# A nanobody interface on an archaeal PIN domain protein

The binder, a nanobody, covers a largely helical surface of an archaeal PIN domain-containing protein, along with loops near both ends of the target chain. All structures and binding outcomes here are computational estimates, and none has been measured.

Target: MSKKLSDKTKPIITDTGPLLLVLMGLYDINAIEDFKRLSSKYDSEDYDLVFQFIAKRKIIVTPQVLSEVSNFAEGLKNKFSEFIEGNRTTLEKIDEKYITKTNILASQEVIKFGFTDTSIILAAKETNALVLTDDHPLWGKCKKIGLDTMHMDEILSQKDIFKIGKR

Starting binder: EVQLVESGGGLVQPGGSLRLSCAASGFTFDEYLMSWVRQAPGKGLEWVSYINIVGNHTNYADSVKGRFTISRDNSKNTLYLQMNSLRAEDTASYYCARHDAEVLGFDVWGQGTLVTVSS

Predicted structure:
């Protein structure tokens, strides 16, 4: 049974992992396999699939997610400036949804999920965007409370198409 | 009316070369990953190669790696497969296929073009 994952006009709120994968691939697709934080989970084919899914969609991030992506990307060391400059236009186009620390702390979610994931949950409630995450606990929480969400595995299962005929 | 139309198949001797083309129409070609898939007579489908949206990343089945080259020209809405050093086992109908962006599988196929490698 074919399942339509979401309306293509619906914005996407990304978690840290998916956003880092996309920005790294836009900077240098070969860096995905050399950057340990990503290469333990993803390869260049994963980037190709995720990028096709999010291309032409509006991307929303919270400041907490953007800060985490920056912290991980600083692991590029002396190439970090190239990562920023290569992504400058993309970063300027991404919408930022500011969730205050007061609202995060008032949410009971912060105890279990912390600041970043709670910011994603609250931003999704306010925007009705599709949450894209590679974190199963966050995905499960979003599903339980009726938020639109997609786990990266749902997109990446498409790689099985590259194995047709290998049996 | 979304269409993919393959061309360039034919009879070729072992060691020869062919270039397949796939003309796309009715959709925004540069938004999709594209693949070549083949089916040998009496056999199932075998994925051959894919190319990403911008054309800067590709991959190949082990059986064709080093002999086949996929490429695309997004300004002409055309996908290509350059096949060199052809072997008898490359005999198949070759299909151009568009990747579905949201579900596992290909959502648009061409009618195929037959490649026969025979002495």
């Amino acid at each position: 049974m074919s399942k339509k994952l979401s309306d293509k006009t619906k914005p996407i709120i990304t978690d840290t992992g998916p956003l880092l994968l996309v920005l790294m691939g836009l900077y240098d697709i070969n860096a995905i396999e050399d950057f340990k934080r990503l290469s333990s989970k993803y390869d260049s084919e994963d980037y190709d699939l995720v990028f096709q899914f999010i291309a032409k969609r509006k991307i929303i991030v919270t400041p907490q997610v953007l800060s985490e992506v920056s912290n991980f990307a600083e692991g590029l060391k002396n190439k970090f400036s190239e990562f920023i400059e290569g992504n400058r236009t993309t970063l300027e186009k991404i919408d930022e949804k500011y969730i205050t620390k007061t609202n995060i702390l008032a949410s009971q979610e912060v105890i279990k999920f912390g600041f970043t994931d709670t910011s994603i949950i609250l931003a999704a409630k306010e925007t009705n965007a599709l949450v894209l995450t590679d974190d199963h606990p966050l995905w499960g929480k979003c599903k339980k409370i009726g938020l639109d969400t997609m786990h990266m595995d749902e997109i990446l299962s498409q790689k099985d198409i590259f194995k047709i005929g290998k049996r | 009316e979304v269409q993919l139309v393959e061309s360039g198949g034919g009879l070729v001797q072992p060691g020869g070369s062919l270039r397949l083309s796939c003309a796309a129409s009715g959709f925004t070609f540069d938004e999709y990953l594209m693949s070549w898939v083949r089916q040998a007579p009496g056999k199932g489908l075998e994925w051959v190669s894919y190319i990403n949206i911008v054309g800067n990343h590709t991959n190949y089945a082990d059986s064709v790696k080093g002999r086949f080259t996929i490429s695309r020209d997004n300004s002409k809405n055309t996908l290509y497969l350059q096949m060199n050093s052809l072997r008898a086992e490359d005999t198949a109908s070759y299909y151009c296929a568009r990747h579905d962006a949201e579900v596992l599988g290909f959502d648009v196929w061409g009618q195929g073009t037959l490649v026969t490698v025979s002495s």

Numbering is sequential along each chain and follows no antibody scheme. Each trial modifies the running best, initially the starting binder.

## The loops around target Gln52

Trial 1 makes the CDR3 replacement A101V, where alanine packs on target Gln52 and hydrogen-bonds through its backbone to target Gln158. The binder shows a predicted gain in affinity, and A101V is carried forward. Valine keeps both contacts, while binder His99 gains packing on target Ile161. The larger side chain probably fills the space more snugly.

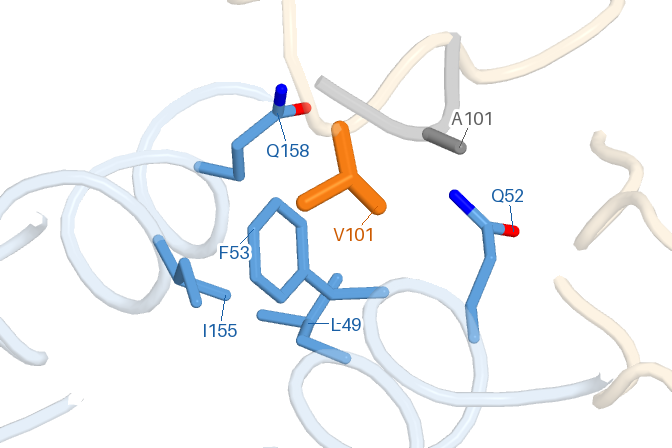
A101V near target Gln52 and Gln158, with the old side chain gray, the new one orange and target residues blue, as in all close-ups. In every panel, a dashed line is a polar contact in that particular model; the description keeps to bonds found in a majority of the models.

Trial 2 makes I53E in CDR2, where isoleucine packs on target Phe51 and Gln52. The variant is predicted to bind far worse and is dropped. No reliable complex emerges, plausibly because a carboxylate suits neither the aromatic surface nor the nearby target Asp48.

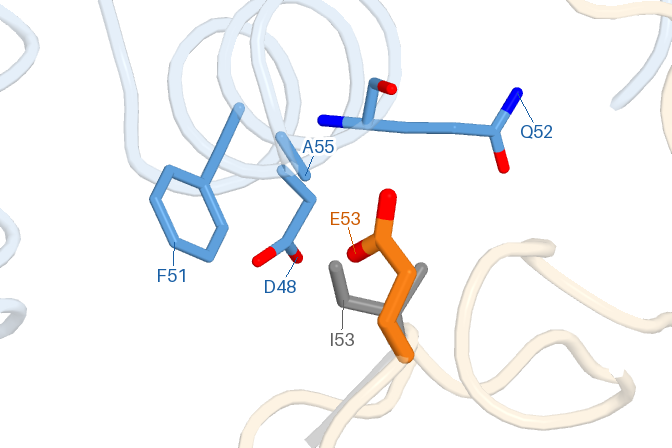
I53E laid onto the earlier design's pose, with target Asp48, Phe51 and Gln52.

Trial 3 makes D100H in CDR3, where aspartate only grazes target Gln52 and Gln158. The replacement has essentially no effect on predicted binding and is not kept. Histidine packs on target Leu5 and forms a backbone hydrogen bond to target Gln52, but binder Val101 loses its bond to target Gln158. These changes may cancel.

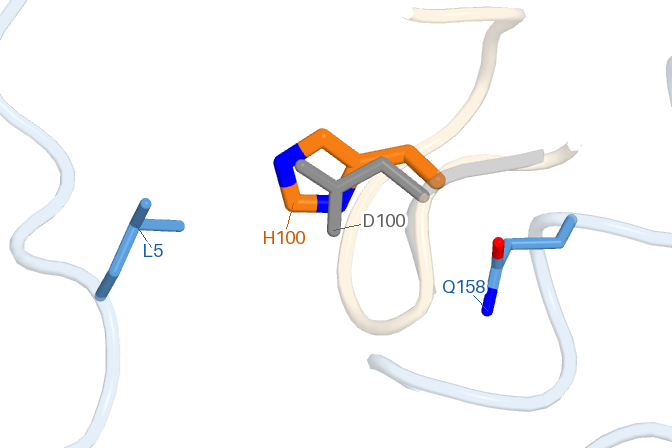
D100H beside target Leu5 and Gln158.

## CDR1 and CDR2 along the target's Asp48 helix

Trial 4 combines E31R, S35G and N52S. Binder Glu31 packs on target Lys56, Ser35 has no steady contact, and Asn52 packs on and hydrogen-bonds to target Asp48. The combination greatly hinders predicted binding and is discarded. Binder Arg31 and Ser52 make only marginal contact, and Gly35 has no stable partner. Like-charge repulsion at target Lys56 and the lost bond to Asp48 are both plausible causes, but neither is isolated.

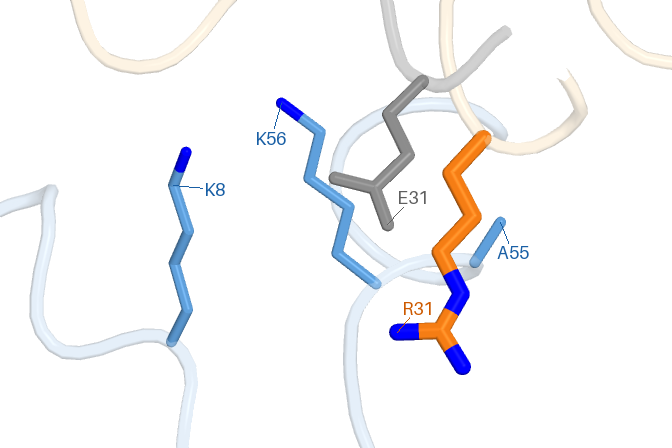
E31R near target Lys8, Ala55 and Lys56.

Trial 5 combines E31N, N52K and D100H, altering the same contacts with target Lys56 and Asp48, plus the lightly engaged binder Asp100. Predicted engagement wanes sharply, and the variant is dropped. It cannot be placed confidently on the target. Because D100H alone is neutral, the other two replacements are the likelier causes.

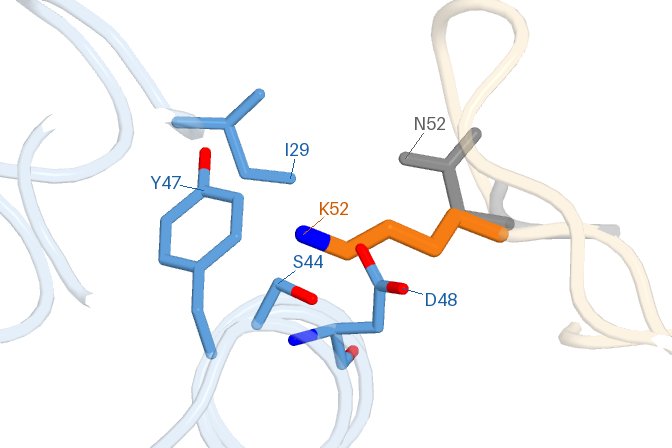
N52K laid onto the earlier design's pose, with target Ile29, Ser44, Tyr47 and Asp48.

Trial 6 makes V54I in CDR2, where valine just brushes target Phe51. The binder shows predicted parity in affinity with the running best, which stands. Isoleucine is similarly peripheral, suggesting that its extra carbon finds little to pack against.

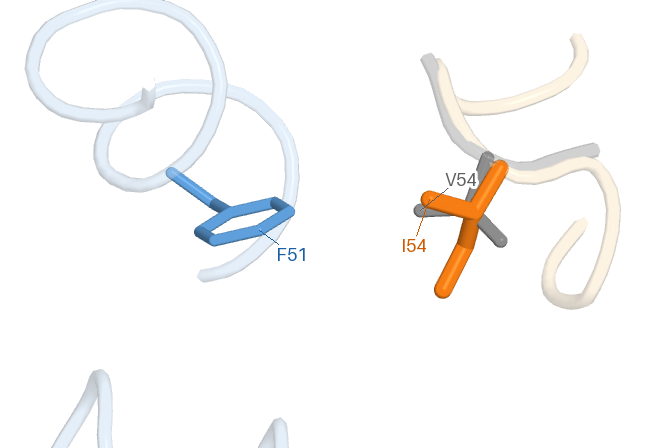
V54I beside target Phe51.

Trial 7 makes Y50N in CDR2, where tyrosine packs on target Glu45, Asp48 and Phe162 and hydrogen-bonds to Asp48. The variant is expected to bind far worse and is set aside. Its binding geometry is unresolved. Asparagine probably lacks the reach and broad ring needed to bridge the two target helices.

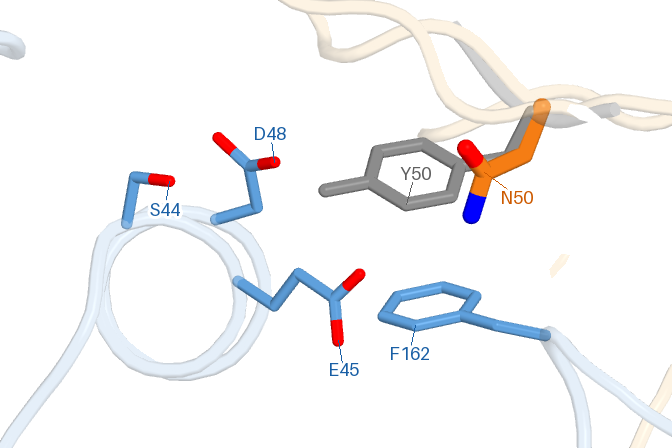
Y50N with target Ser44, Glu45, Asp48 and Phe162.

Trial 8 makes N52D alone, changing the binder amide that hydrogen-bonds to target Asp48. The replacement severely impairs predicted binding and is not retained. No dependable pose results. Aspartate matches asparagine in size, so the likely problem is exchanging a hydrogen-bond donor for a negative charge beside another carboxylate.

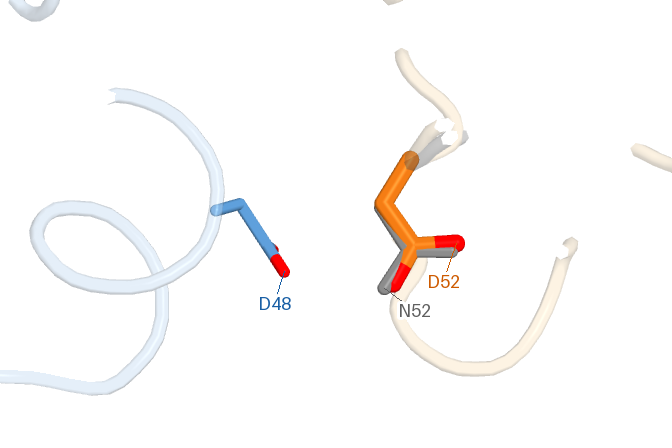
N52D laid onto the earlier design's pose, with target Asp48.

Trial 9 combines D30K, Y32W and L33T in CDR1. Binder Asp30 and Tyr32 skim target Lys56 and Gln52, respectively, while Leu33 packs on target Asp48, Leu49 and Gln52 and makes a backbone hydrogen bond to Gln52. The set strongly hinders predicted binding and is dropped. The modelled complex is uncertain. Losing leucine's packing may matter, but the three effects cannot be separated.

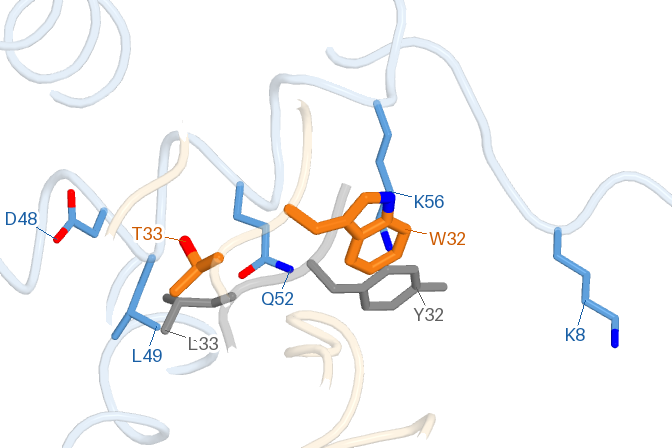
L33T and Y32W near target Asp48, Leu49, Gln52 and Lys56.

## CDR3, CDR1 and the target's terminal segments

Trial 10 makes L104R in CDR3, where leucine packs on target Gln158. Predicted engagement intensifies, and L104R joins the running best. Arginine hydrogen-bonds to target Ser157 and forms a salt bridge with target Asp160, while binder Asp100 gains a salt bridge with target Lys8. A long, charged side chain appears to suit this polar edge, although binder Leu33 loses some contacts.

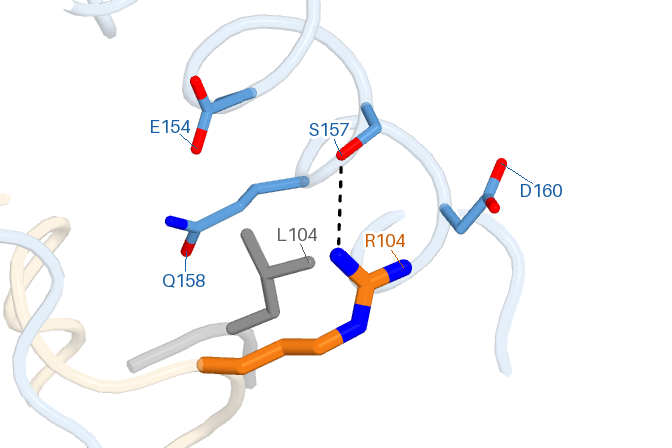
L104R near target Ser157, Gln158 and Asp160.

Trial 11 makes D100T, replacing the aspartate now paired with target Lys8. The binder shows a predicted loss in affinity, so Asp100 stays. Threonine makes a backbone hydrogen bond to target Gln52, but the salt bridge disappears, as do hydrogen bonds from binder His99 and Glu102. The charge may matter more now than when D100H was neutral, before that bridge had formed.

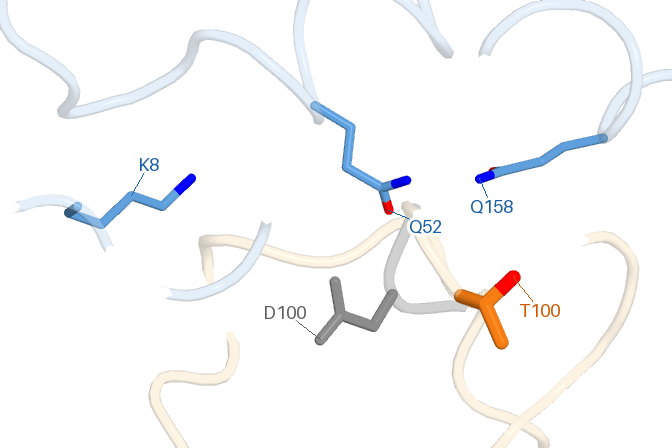
D100T with target Lys8, Gln52 and Gln158.

Trial 12 makes V101P, where valine now packs on target Gln52 and Phe53 and keeps its backbone bond to target Gln158. The variant is predicted to bind worse, and valine remains. Proline loses the Phe53 contact, binder Asp100 loses its salt bridge, and binder Glu102 loses hydrogen bonds to target Leu5 and Ser6. The rigid ring may distort the loop.

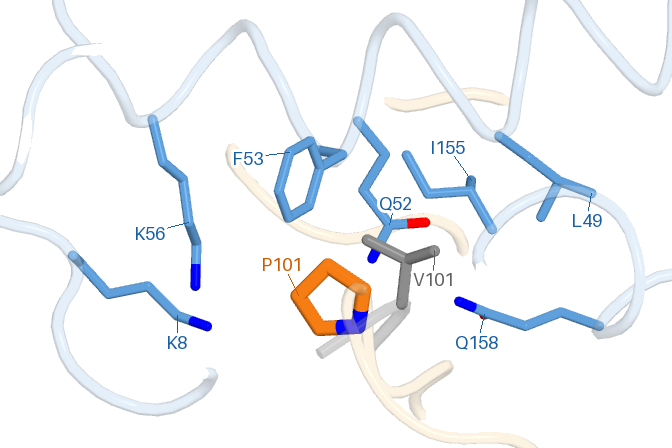
V101P near target Lys8, Gln52, Phe53 and Gln158.

Trial 13 makes S35R in CDR1, where serine lies in faint contact with target Phe162. The replacement impairs predicted binding and is not kept. Arginine forms a salt bridge with target Glu45, but binder Trp47 loses its backbone bond to target Ile164, and binder Tyr50 loses packing on Phe162. The added bulk probably displaces more useful contacts than it supplies.

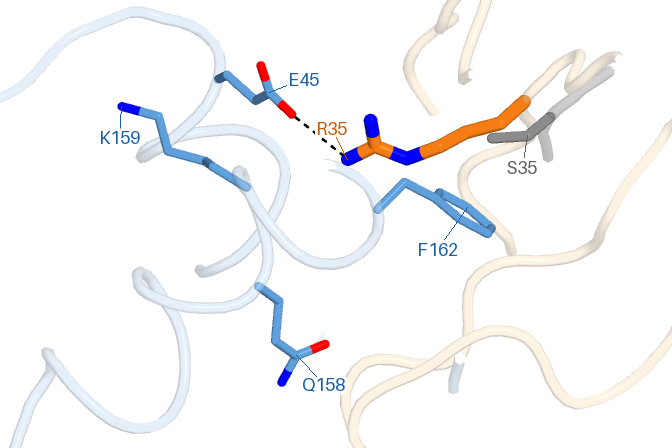
S35R with target Glu45 and Phe162.

Trial 14 makes E102Y in CDR3. Glutamate packs on target Lys4, Lys8 and Phe53, hydrogen-bonds to Leu5 and Ser6, and forms a salt bridge with Arg57. The replacement helps predicted binding and is carried forward. Tyrosine keeps the backbone bond to target Leu5, packs on Ser6, Lys8 and Phe53, and hydrogen-bonds to Arg57 and the Phe53 backbone. A ring with a polar tip seems to more than offset the lost charge pair.

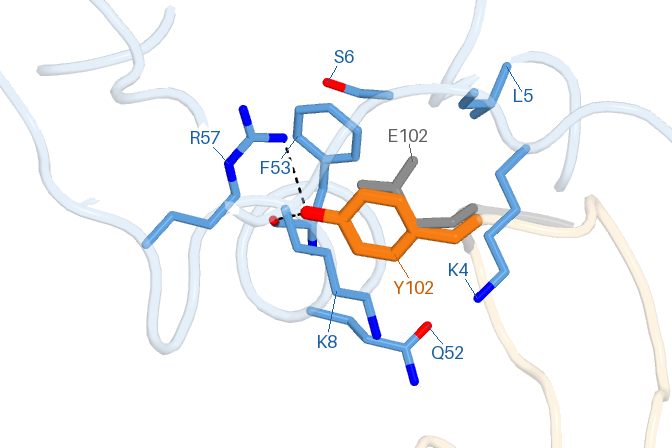
E102Y among target Leu5, Ser6, Lys8, Phe53 and Arg57.

Trial 15 combines E31D, I53L and H99F. Binder Glu31 packs on target Lys56 and Ile53 on target Gln52, while His99 packs on target Ile161 and hydrogen-bonds to Gln52 and Gln158. Predicted engagement strengthens, and all three are kept. Binder Asp31 adds a salt bridge with target Lys56 and a backbone bond to Gln52, and Leu53 restores packing on target Phe51. Binder Phe99 keeps the backbone bond to Gln52 and packs on target Leu49, Gln158, Ile161 and Phe162. Charge pairing and fuller hydrophobic packing may both contribute, but no replacement can be credited alone.

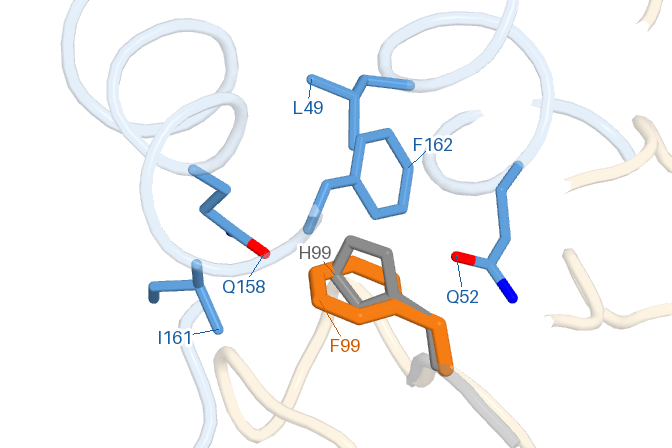
H99F among target Leu49, Gln52, Gln158, Ile161 and Phe162.

## What the target wants from a binder

The best design overall carries E31D, I53L, H99F, A101V, E102Y and L104R. It has a confidently modelled interface and is predicted to bind far better than the starting binder.

Final binder: EVQLVESGGGLVQPGGSLRLSCAASGFTFDDYLMSWVRQAPGKGLEWVSYINLVGNHTNYADSVKGRFTISRDNSKNTLYLQMNSLRAEDTASYYCARFDVYVRGFDVWGQGTLVTVSS

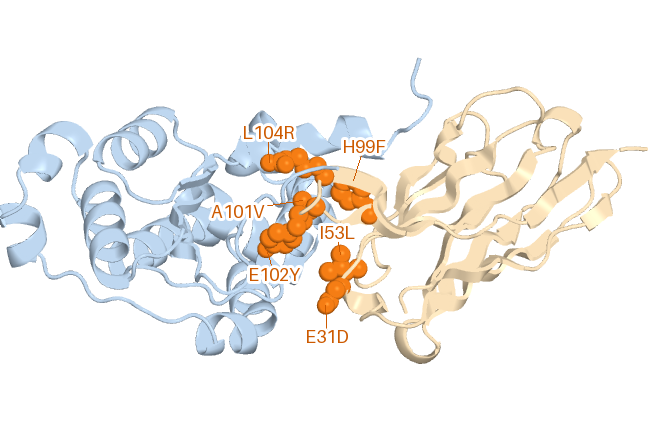
The final complex, with the target pale blue, the binder pale orange and side chains that differ from the start as orange spheres.

The predictions favor hydrogen-bond donors facing target Asp48 and Glu45, supplied by binder Tyr50, Asn52, His57 and Asn59. They favor nonpolar side chains at binder positions 33, 53, 99 and 101 around target Leu49, Phe51, Gln52 and Phe53, with binder Trp47, Phe99 and Phe106 covering target Phe162 and its neighbors.

At the edges, they favor acids at binder positions 31 and 100, near target Lys56 and Lys8, and tyrosine at 102. Arginine is preferred to leucine at 104, although in the final model it packs on target Leu5 and Gln158 without its earlier salt bridge.

The predictions argue against acids at binder positions 52 and 53, shortening Tyr50 to asparagine, proline at 101 and a bulky arginine at 35, where a new salt bridge does not make up for the contacts lost around it.